The target is a DUF4252 domain-containing protein from Bacteroidota. The site lies almost entirely on its loops and presents a mixture of aromatic, charged and small polar side chains. The binder is a 74-residue minibinder that faces it with two strands and its second helix.

Target sequence: MKKLVTIGFLISLIACNQNKSSEKTDSEKENTKEVINAMLSKMYVGDRESKYPLKDTLLFSKEIVALNTKCDSITTLDTKRIANSNSPSDKPLLREGSSVSSLYEGVTDYKINKINDNGKNIEVLVTLSNKFYKDQKPWNERIILITEGGLKIDDIYFDQNLASASSLKNNLRTFSQQKIQ

Starting binder sequence: SDIFYYWDEEKRRFVRVRESEASEEQIEKARRDALRILAEIDAGLLGDFDPEELRFLRRLAERTLALLRRRDRR

Computed backbone of the complex, before any changes:
Amino acid sequence: MKKLVTIGFLISLIACNQNKSSEKTDSEKENTKEVINAMLSKMYVGDRESKYPLKDTLLFSKEIVALNTKCDSITTLDTKRIANSNSPSDKPLLREGSSVSSLYEGVTDYKINKINDNGKNIEVLVTLSNKFYKDQKPWNERIILITEGGLKIDDIYFDQNLASASSLKNNLRTFSQQKIQ
Amino acid sequence: SDIFYYWDEEKRRFVRVRESEASEEQIEKARRDALRILAEIDAGLLGDFDPEELRFLRRLAERTLALLRRRDRR
């Protein structure tokens, strides 16, 4: 009697664990989407308002923040060099336009089309627009999120018809390798 | 190359031009338009634009004037 009840109870517990495994609830998916929306809004508003979102360690991965810091240092040093040169009105090495989107003029509106969790990272597919730059059709980007003490933006793949760089990370790496003359 | 803007009166918006591709006529138009649009914003003469769009227009006009001041000093 006790043996059979104990075996049945253990089988029931195993079945419960299997039923609970691996499935995200609708509430968990909705919470993740809300977090992603808050992150993207903060990024695009911050970029549009010149609040330097690439410095935000709560928003971007350590690698992105570090690359941005290096890029900023290059601009600072080159600005100082030019100010002390024979041609102080020359343009320094600097990044212009939106730091986080394919369009130079930046983004006013975004729509999340899809959130793909592949186990290693989360890929967010977005359609972007600028309602004040009406000559520009909406375009698409892919935003890469990682877990690094919380959800962080680690890269943004740009629209190649609009941007020369393939991604945010590649753009930062290329700029960070420039030499100050 | 650097990007600046001139005003399209028919479309009532700024149009992008690359400095390397710009004619002298386009450069002078861009200077005049940036100064005029800033003055009209300050005078409240662009009331058909909402405040967010006025900030956008101001940013583009100021970006244009900054570029052209650097160009003039070269």

On the target, the site takes in a stretch from S89 to G97, a second from L103 to E105 and a third from N130 to D135, along with the helical residue R48. Each candidate below mutates the working design, meaning the best binder so far, and is compared with it. Every structure and every effect on binding described here is computed, not measured.

## Candidate 1: E53Y and R63F

What happens when E53Y and R63F put aromatic rings on the binder's second helix? The modelled interaction gets weaker. In the starting design, E53 lies against target F132 and R63 against target Y104. Pairing rings with rings might seem natural, but the candidate has no reliable placement on the target, so its contacts cannot be read. The starting design stays.

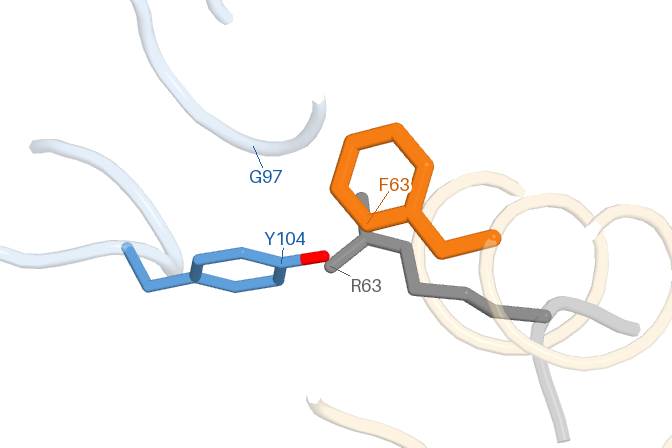
R63F is shown near target G97 and Y104, with the old side chain in gray, the new one in orange and target residues in blue. Only one of the repeated predictions is pictured each time, with dashes for its possible hydrogen bonds; the text counts only contacts that most of the models share.

## Candidate 2: R70W

How does R70W, farther along the same helix, affect the binder? It is expected to help. The arginine sits close to target K91, positive charge beside positive charge. Tryptophan instead spreads against target S89, D90, K91 and P92. The gain probably comes from removing the repulsion and giving this loop a broad ring to rest on. Binder D2 and R13 stop nestling against target K91 and K134 respectively, yet R70W enters the working design.

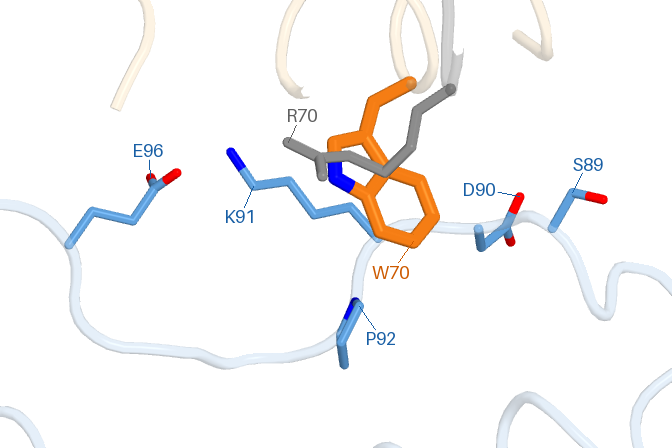
R70W is shown with target S89, D90, K91, P92 and E96.

## Candidate 3: F56L and L60K

What do F56L and L60K do in the middle of the helix? Together they make the modelled interaction much weaker. F56 had rested against target E105 and F132, while L60 only grazed E105. A lysine might be imagined pairing with that glutamate, but no dependable complex emerges. Shrinking the ring or charging a hydrophobic position could each be responsible, and neither mutation is kept.

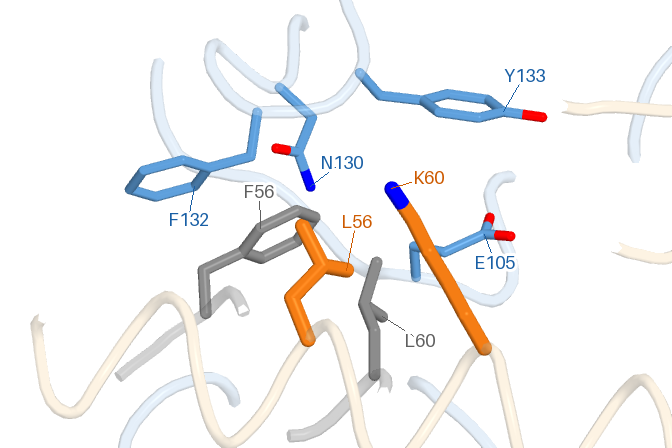
F56L and L60K are shown with target E105, N130, F132 and Y133.

## Candidate 4: W70R and R73A

Where does the pair W70R and R73A leave the binder? Its predicted interaction is weaker. The restored arginine touches only target K91, giving up the tryptophan's spread across S89 to P92. At position 73, side-chain contact with target S89 gives way to a backbone hydrogen bond. Since R70W helped on its own, its reversal is the likelier cause. The working design is unchanged.

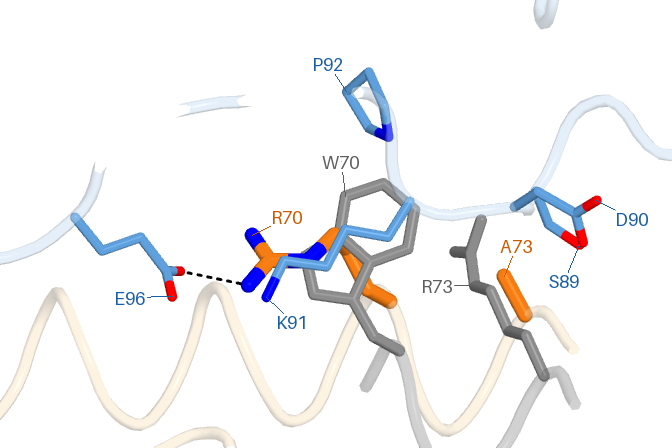
W70R and R73A are shown with target S89, D90, K91, P92 and E96.

## Candidate 5: D2S and L67V

What follows from D2S in the binder's opening loop and L67V in the helix? The modelled interaction gets stronger. D2 has no lasting contact by this stage, whereas serine hydrogen-bonds to target K91 and E96. A neutral hydroxyl can suit both charges, while aspartate would repel the glutamate. Neither leucine nor valine at 67 holds on to the target, but nearby W70 now also reaches target L94. Either mutation may contribute, and both are carried forward.

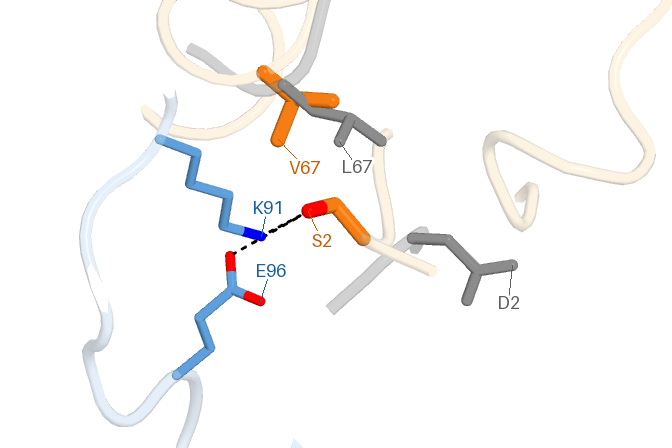
D2S and L67V are shown with target K91 and E96.

## Candidate 6: Y5H and E52D

How does the binder fare with Y5H on the first strand and E52D on the helix? The pair is expected to help. Histidine keeps the tyrosine's hydrogen bond and close contact with target E105, and also touches target Y104, perhaps because the smaller ring fits better. D52 stays against target F132 but gives up the salt bridges that E52 made with target R48 and K131.

Elsewhere, binder L60 settles against E105 and binder R16 loses a hydrogen bond to target Y133. The credit cannot be divided between the mutations, and both join the working design.

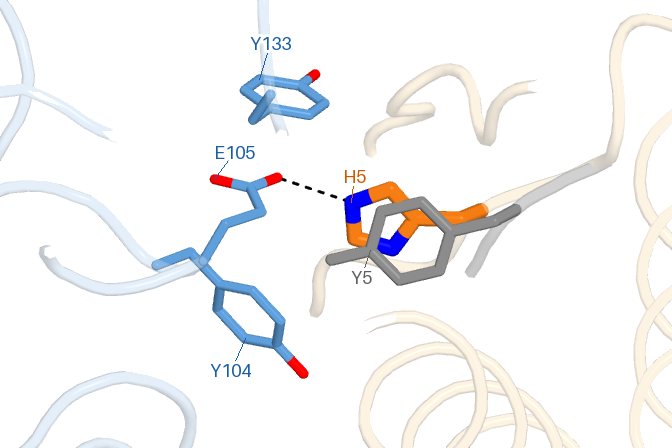
Y5H is shown with target Y104, E105 and Y133.

## Candidate 7: H5T and L60S

What is the effect of two small hydroxyl side chains, H5T and L60S? They are expected to hurt badly. H5 had touched target Y104 and hydrogen-bonded to E105, and L60 also lay against E105. The candidate cannot be placed on the target with any certainty. Plausibly the shorter side chains leave this patch uncovered, and both are discarded.

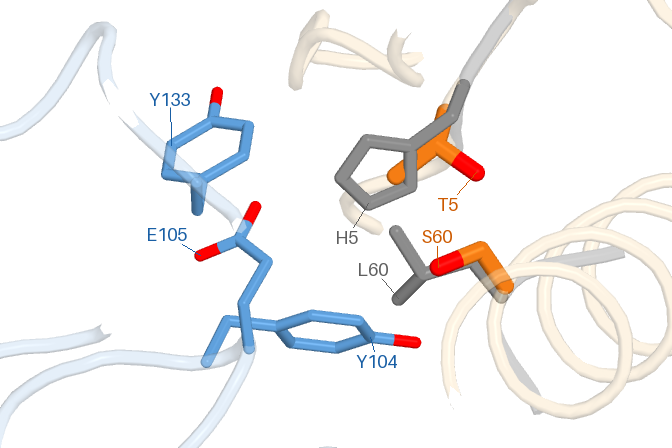
H5T and L60S are shown with target Y104, E105 and Y133, the variant laid onto the earlier design's pose.

## Candidate 8: L60F and R63H

What comes of L60F together with R63H? The modelled interaction weakens sharply. F60 keeps the contact with target E105 and adds target Y133. R63 had lain against target G97 and Y104 and hydrogen-bonded to the Y104 backbone; H63 instead touches target E96 and hydrogen-bonds to E96 and Y104.

Binder D50 and R55 gain salt bridges to target K131 and E49 respectively. However, binder S2 loses its bond to E96, F56 leaves E105, and R59 loses its bond to the backbone of target R48. The new rings may shift the helix, trading useful contacts for poorer ones. Neither is retained.

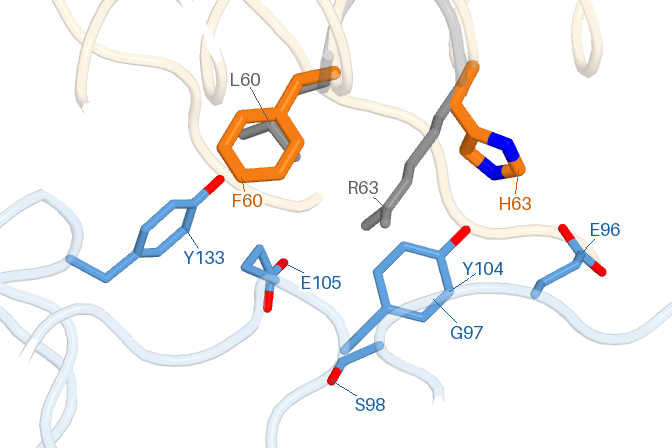
R63H and L60F are shown with target E96, G97, S98, Y104, E105 and Y133.

## Candidate 9: R13W and R16F

How do R13W and R16F on the second strand play out? A much weaker interaction is predicted. R13 had formed a salt bridge with target D135, and R16 another with target E105. Aromatic rings cannot supply that charge pairing, which may be why no trustworthy bound arrangement appears. Both arginines stay.

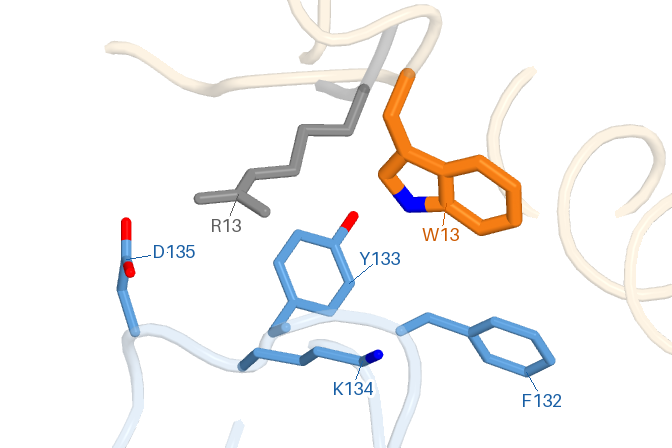
R13W is shown with target F132, Y133, K134 and D135.

## Candidate 10: E53L and R74L

What about leucines in the helix and at the binder's tail, E53L and R74L? The combination is expected to hurt considerably. L53 touches target F132 as the glutamate did, and L74 rests against target S89, which the arginine only brushed. Binder D52 even gains a salt bridge with target K131. These contacts do not explain the loss, and the working design stands.

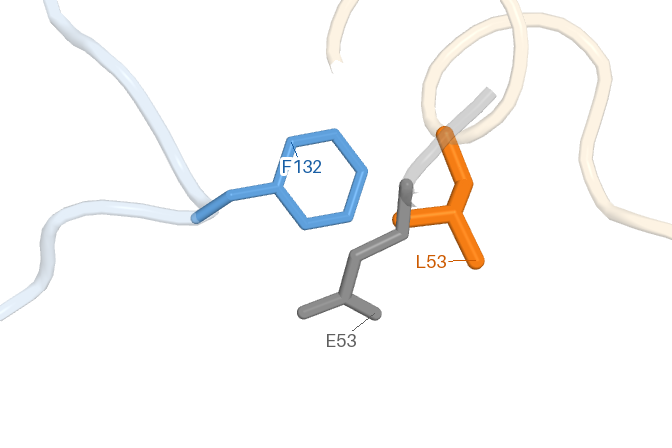
E53L is shown with target F132.

## Candidate 11: V15R and R73A

What changes with V15R on the second strand and R73A near the helix's end? The modelled interaction strengthens. V15 scarcely reached target D135, whereas the long, positive arginine lies along it and forms a salt bridge. A73 sits against target S89, which R73 only skims in the working design. The new charge pair is an appealing explanation, though the closer fit of alanine may also matter. Both mutations are adopted.

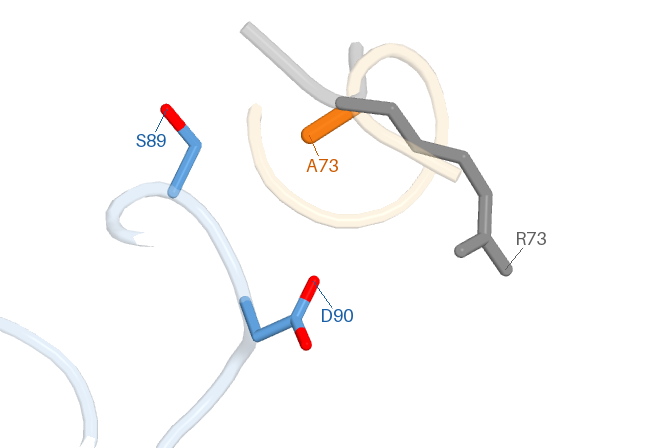
R73A is shown with target S89 and D90.

## Candidate 12: F14M and A66D

What do F14M on the second strand and A66D in the helix bring? The predicted interaction is about the same. Methionine, like phenylalanine, only grazes target Y133 and D135, and neither residue at 66 makes a lasting contact. Both positions appear peripheral to the interface, and the mutations are not carried forward.

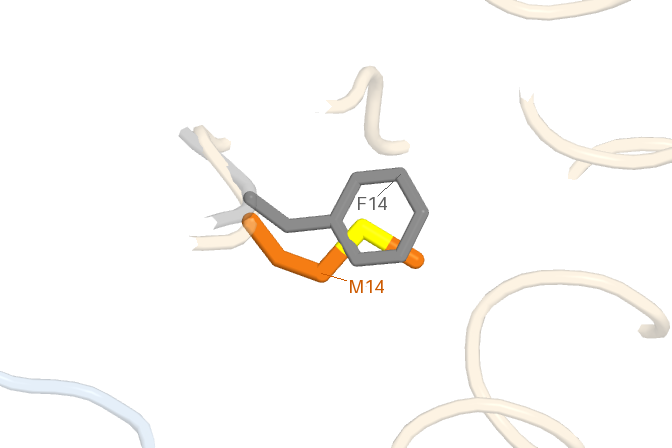
F14M is shown, with no target residue close enough to be drawn.

## Candidate 13: R18P and S20D

How does the binder respond to R18P in the second strand and S20D in the following loop? The modelled interaction gets weaker. Neither position engages the target before or after. Binder F56 gains contact with target Y133, while binder R59 loses its hydrogen bond to the backbone of target E105. The effect seems indirect, perhaps through the binder's own shape, and the pair is dropped.

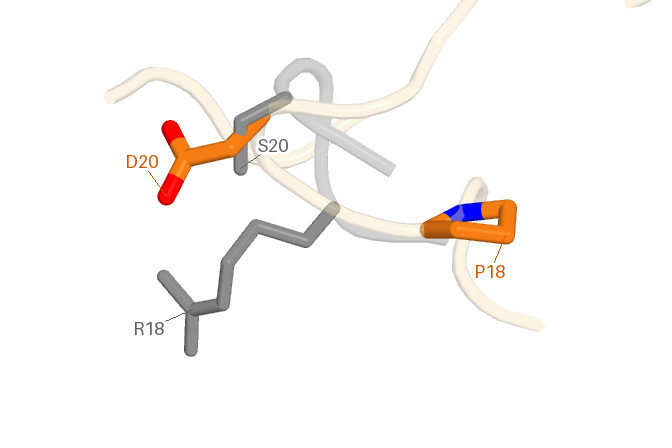
R18P and S20D are shown, with no target residue close enough to be drawn.

## Candidate 14: R63K

What difference does R63K make? It is expected neither to help nor to hurt appreciably. Lysine remains against target Y104 but exchanges the arginine's hydrogen bond to that residue's backbone for contact and a salt bridge with target E96. The trade appears even, suggesting that either long, positive side chain serves. The working design keeps R63.

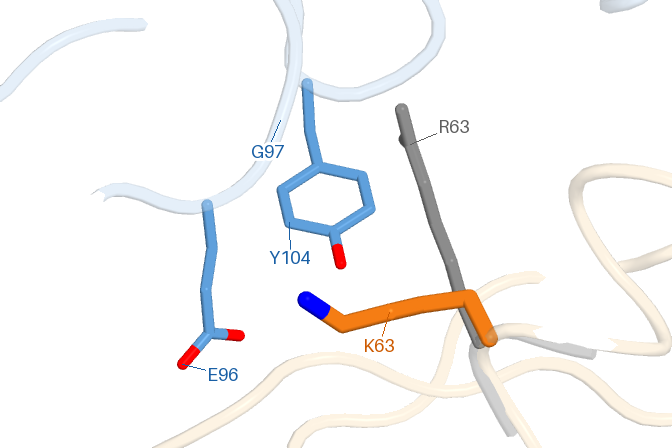
R63K is shown with target E96, G97 and Y104.

## Candidate 15: I3Y and R63D

What results from I3Y on the first strand combined with R63D? The pair is expected to hurt. Y3 touches target Y104 as isoleucine did. D63 also touches and hydrogen-bonds to Y104, though the bond is no longer to its backbone, and binder F56 gains target Y133. A negative charge near target E96 could be unfavorable, but so could the bulkier residue at 3. Neither is kept.

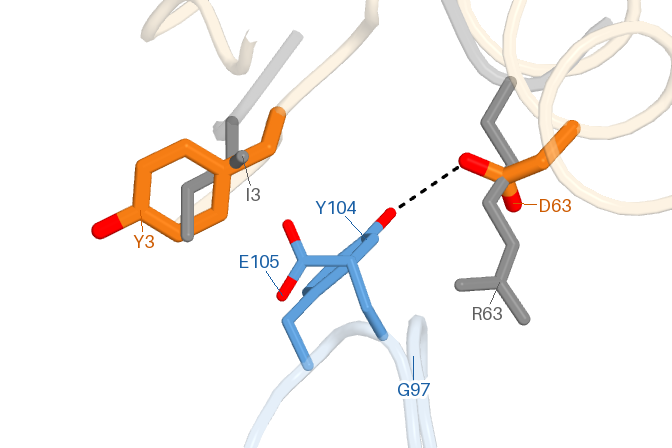
R63D and I3Y are shown with target G97, Y104 and E105.

## Candidate 16: R18P

What does R18P do by itself? The modelled interaction becomes far weaker. Position 18 still has no lasting contact with the target, and the only change is a new hydrogen bond from binder R16 to target Y133, so the contacts do not account for it. Proline lacks a backbone NH and may distort the strand that carries R13, R15 and R16. The milder loss in candidate 13 hints that S20D offsets some of the damage. R18 stays.

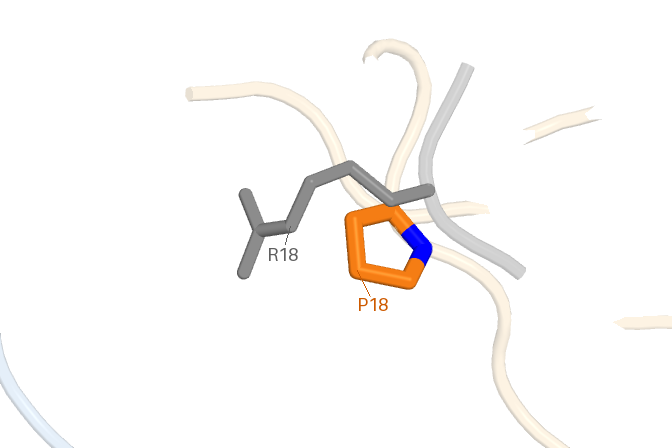
R18P is shown, with no target residue close enough to be drawn.

## Candidate 17: I3V and E53D

What happens when I3V and E53D each trim a side chain by one carbon? The predicted interaction weakens greatly. V3 still touches target Y104, and D53 still touches target F132 while adding a salt bridge to target K131. Binder F56 gains target Y133, but R15 loses its salt bridge to target D135, D52 leaves F132 and R63 no longer lies against Y104. These scattered losses suggest that the binder sits differently, and both mutations are rejected.

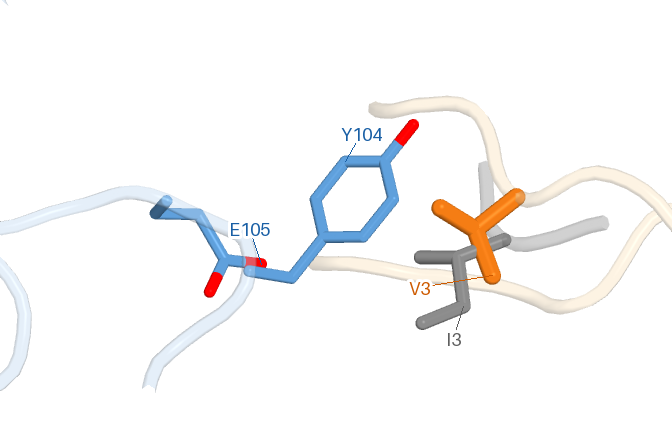
I3V is shown with target Y104 and E105.

## What the target wants

The best design overall is candidate 11, which carries D2S, Y5H, V15R, E52D, L67V, R70W and R73A. Its modelled interaction is far stronger than that of the starting design, and its interface is predicted with confidence.

Final binder sequence: SSIFHYWDEEKRRFRRVRESEASEEQIEKARRDALRILAEIDAGLLGDFDPDELRFLRRLAERTLAVLRWRDAR

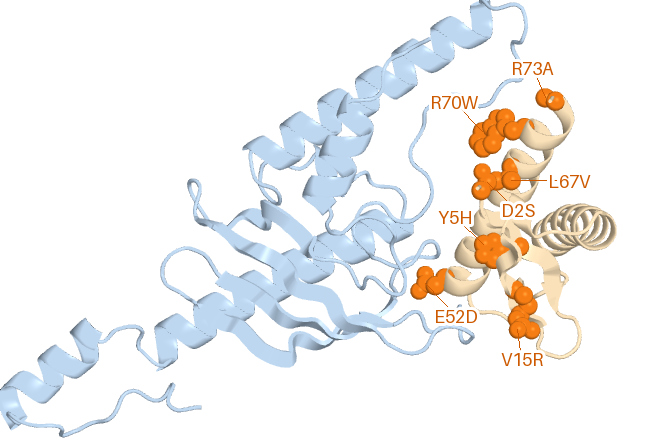
The whole final complex is shown with the target in pale blue, the binder in pale orange and side chains that differ from the start as orange spheres.

At the target loop around K91, the predictions favor a broad, uncharged ring at binder position 70 over arginine, the only gain traced to a single mutation. Small residues fit nearby: S2 bonds to target K91 and E96, and A73 rests against target S89.

Around target Y104 and E105, they favor I3, a hydrogen-bonding ring at 5, leucine at 60 and a long, positive side chain at 63, with R59 bonding to the backbones of target R48 and E105. Target F132 is covered by D52, E53 and F56. On the second strand, arginines at 13, 15 and 16 match the negative charges of target D135 and E105.

The clearest thing to avoid is proline at 18, even though that position lies away from the target. The predictions also discourage replacing E53 or L60, shrinking F56 and swapping R13 and R16 for aromatics, although these changes were only tried in pairs. Added salt bridges appear in several candidates with weaker modelled interactions, so a new contact is best judged by what happens to the rest of the interface.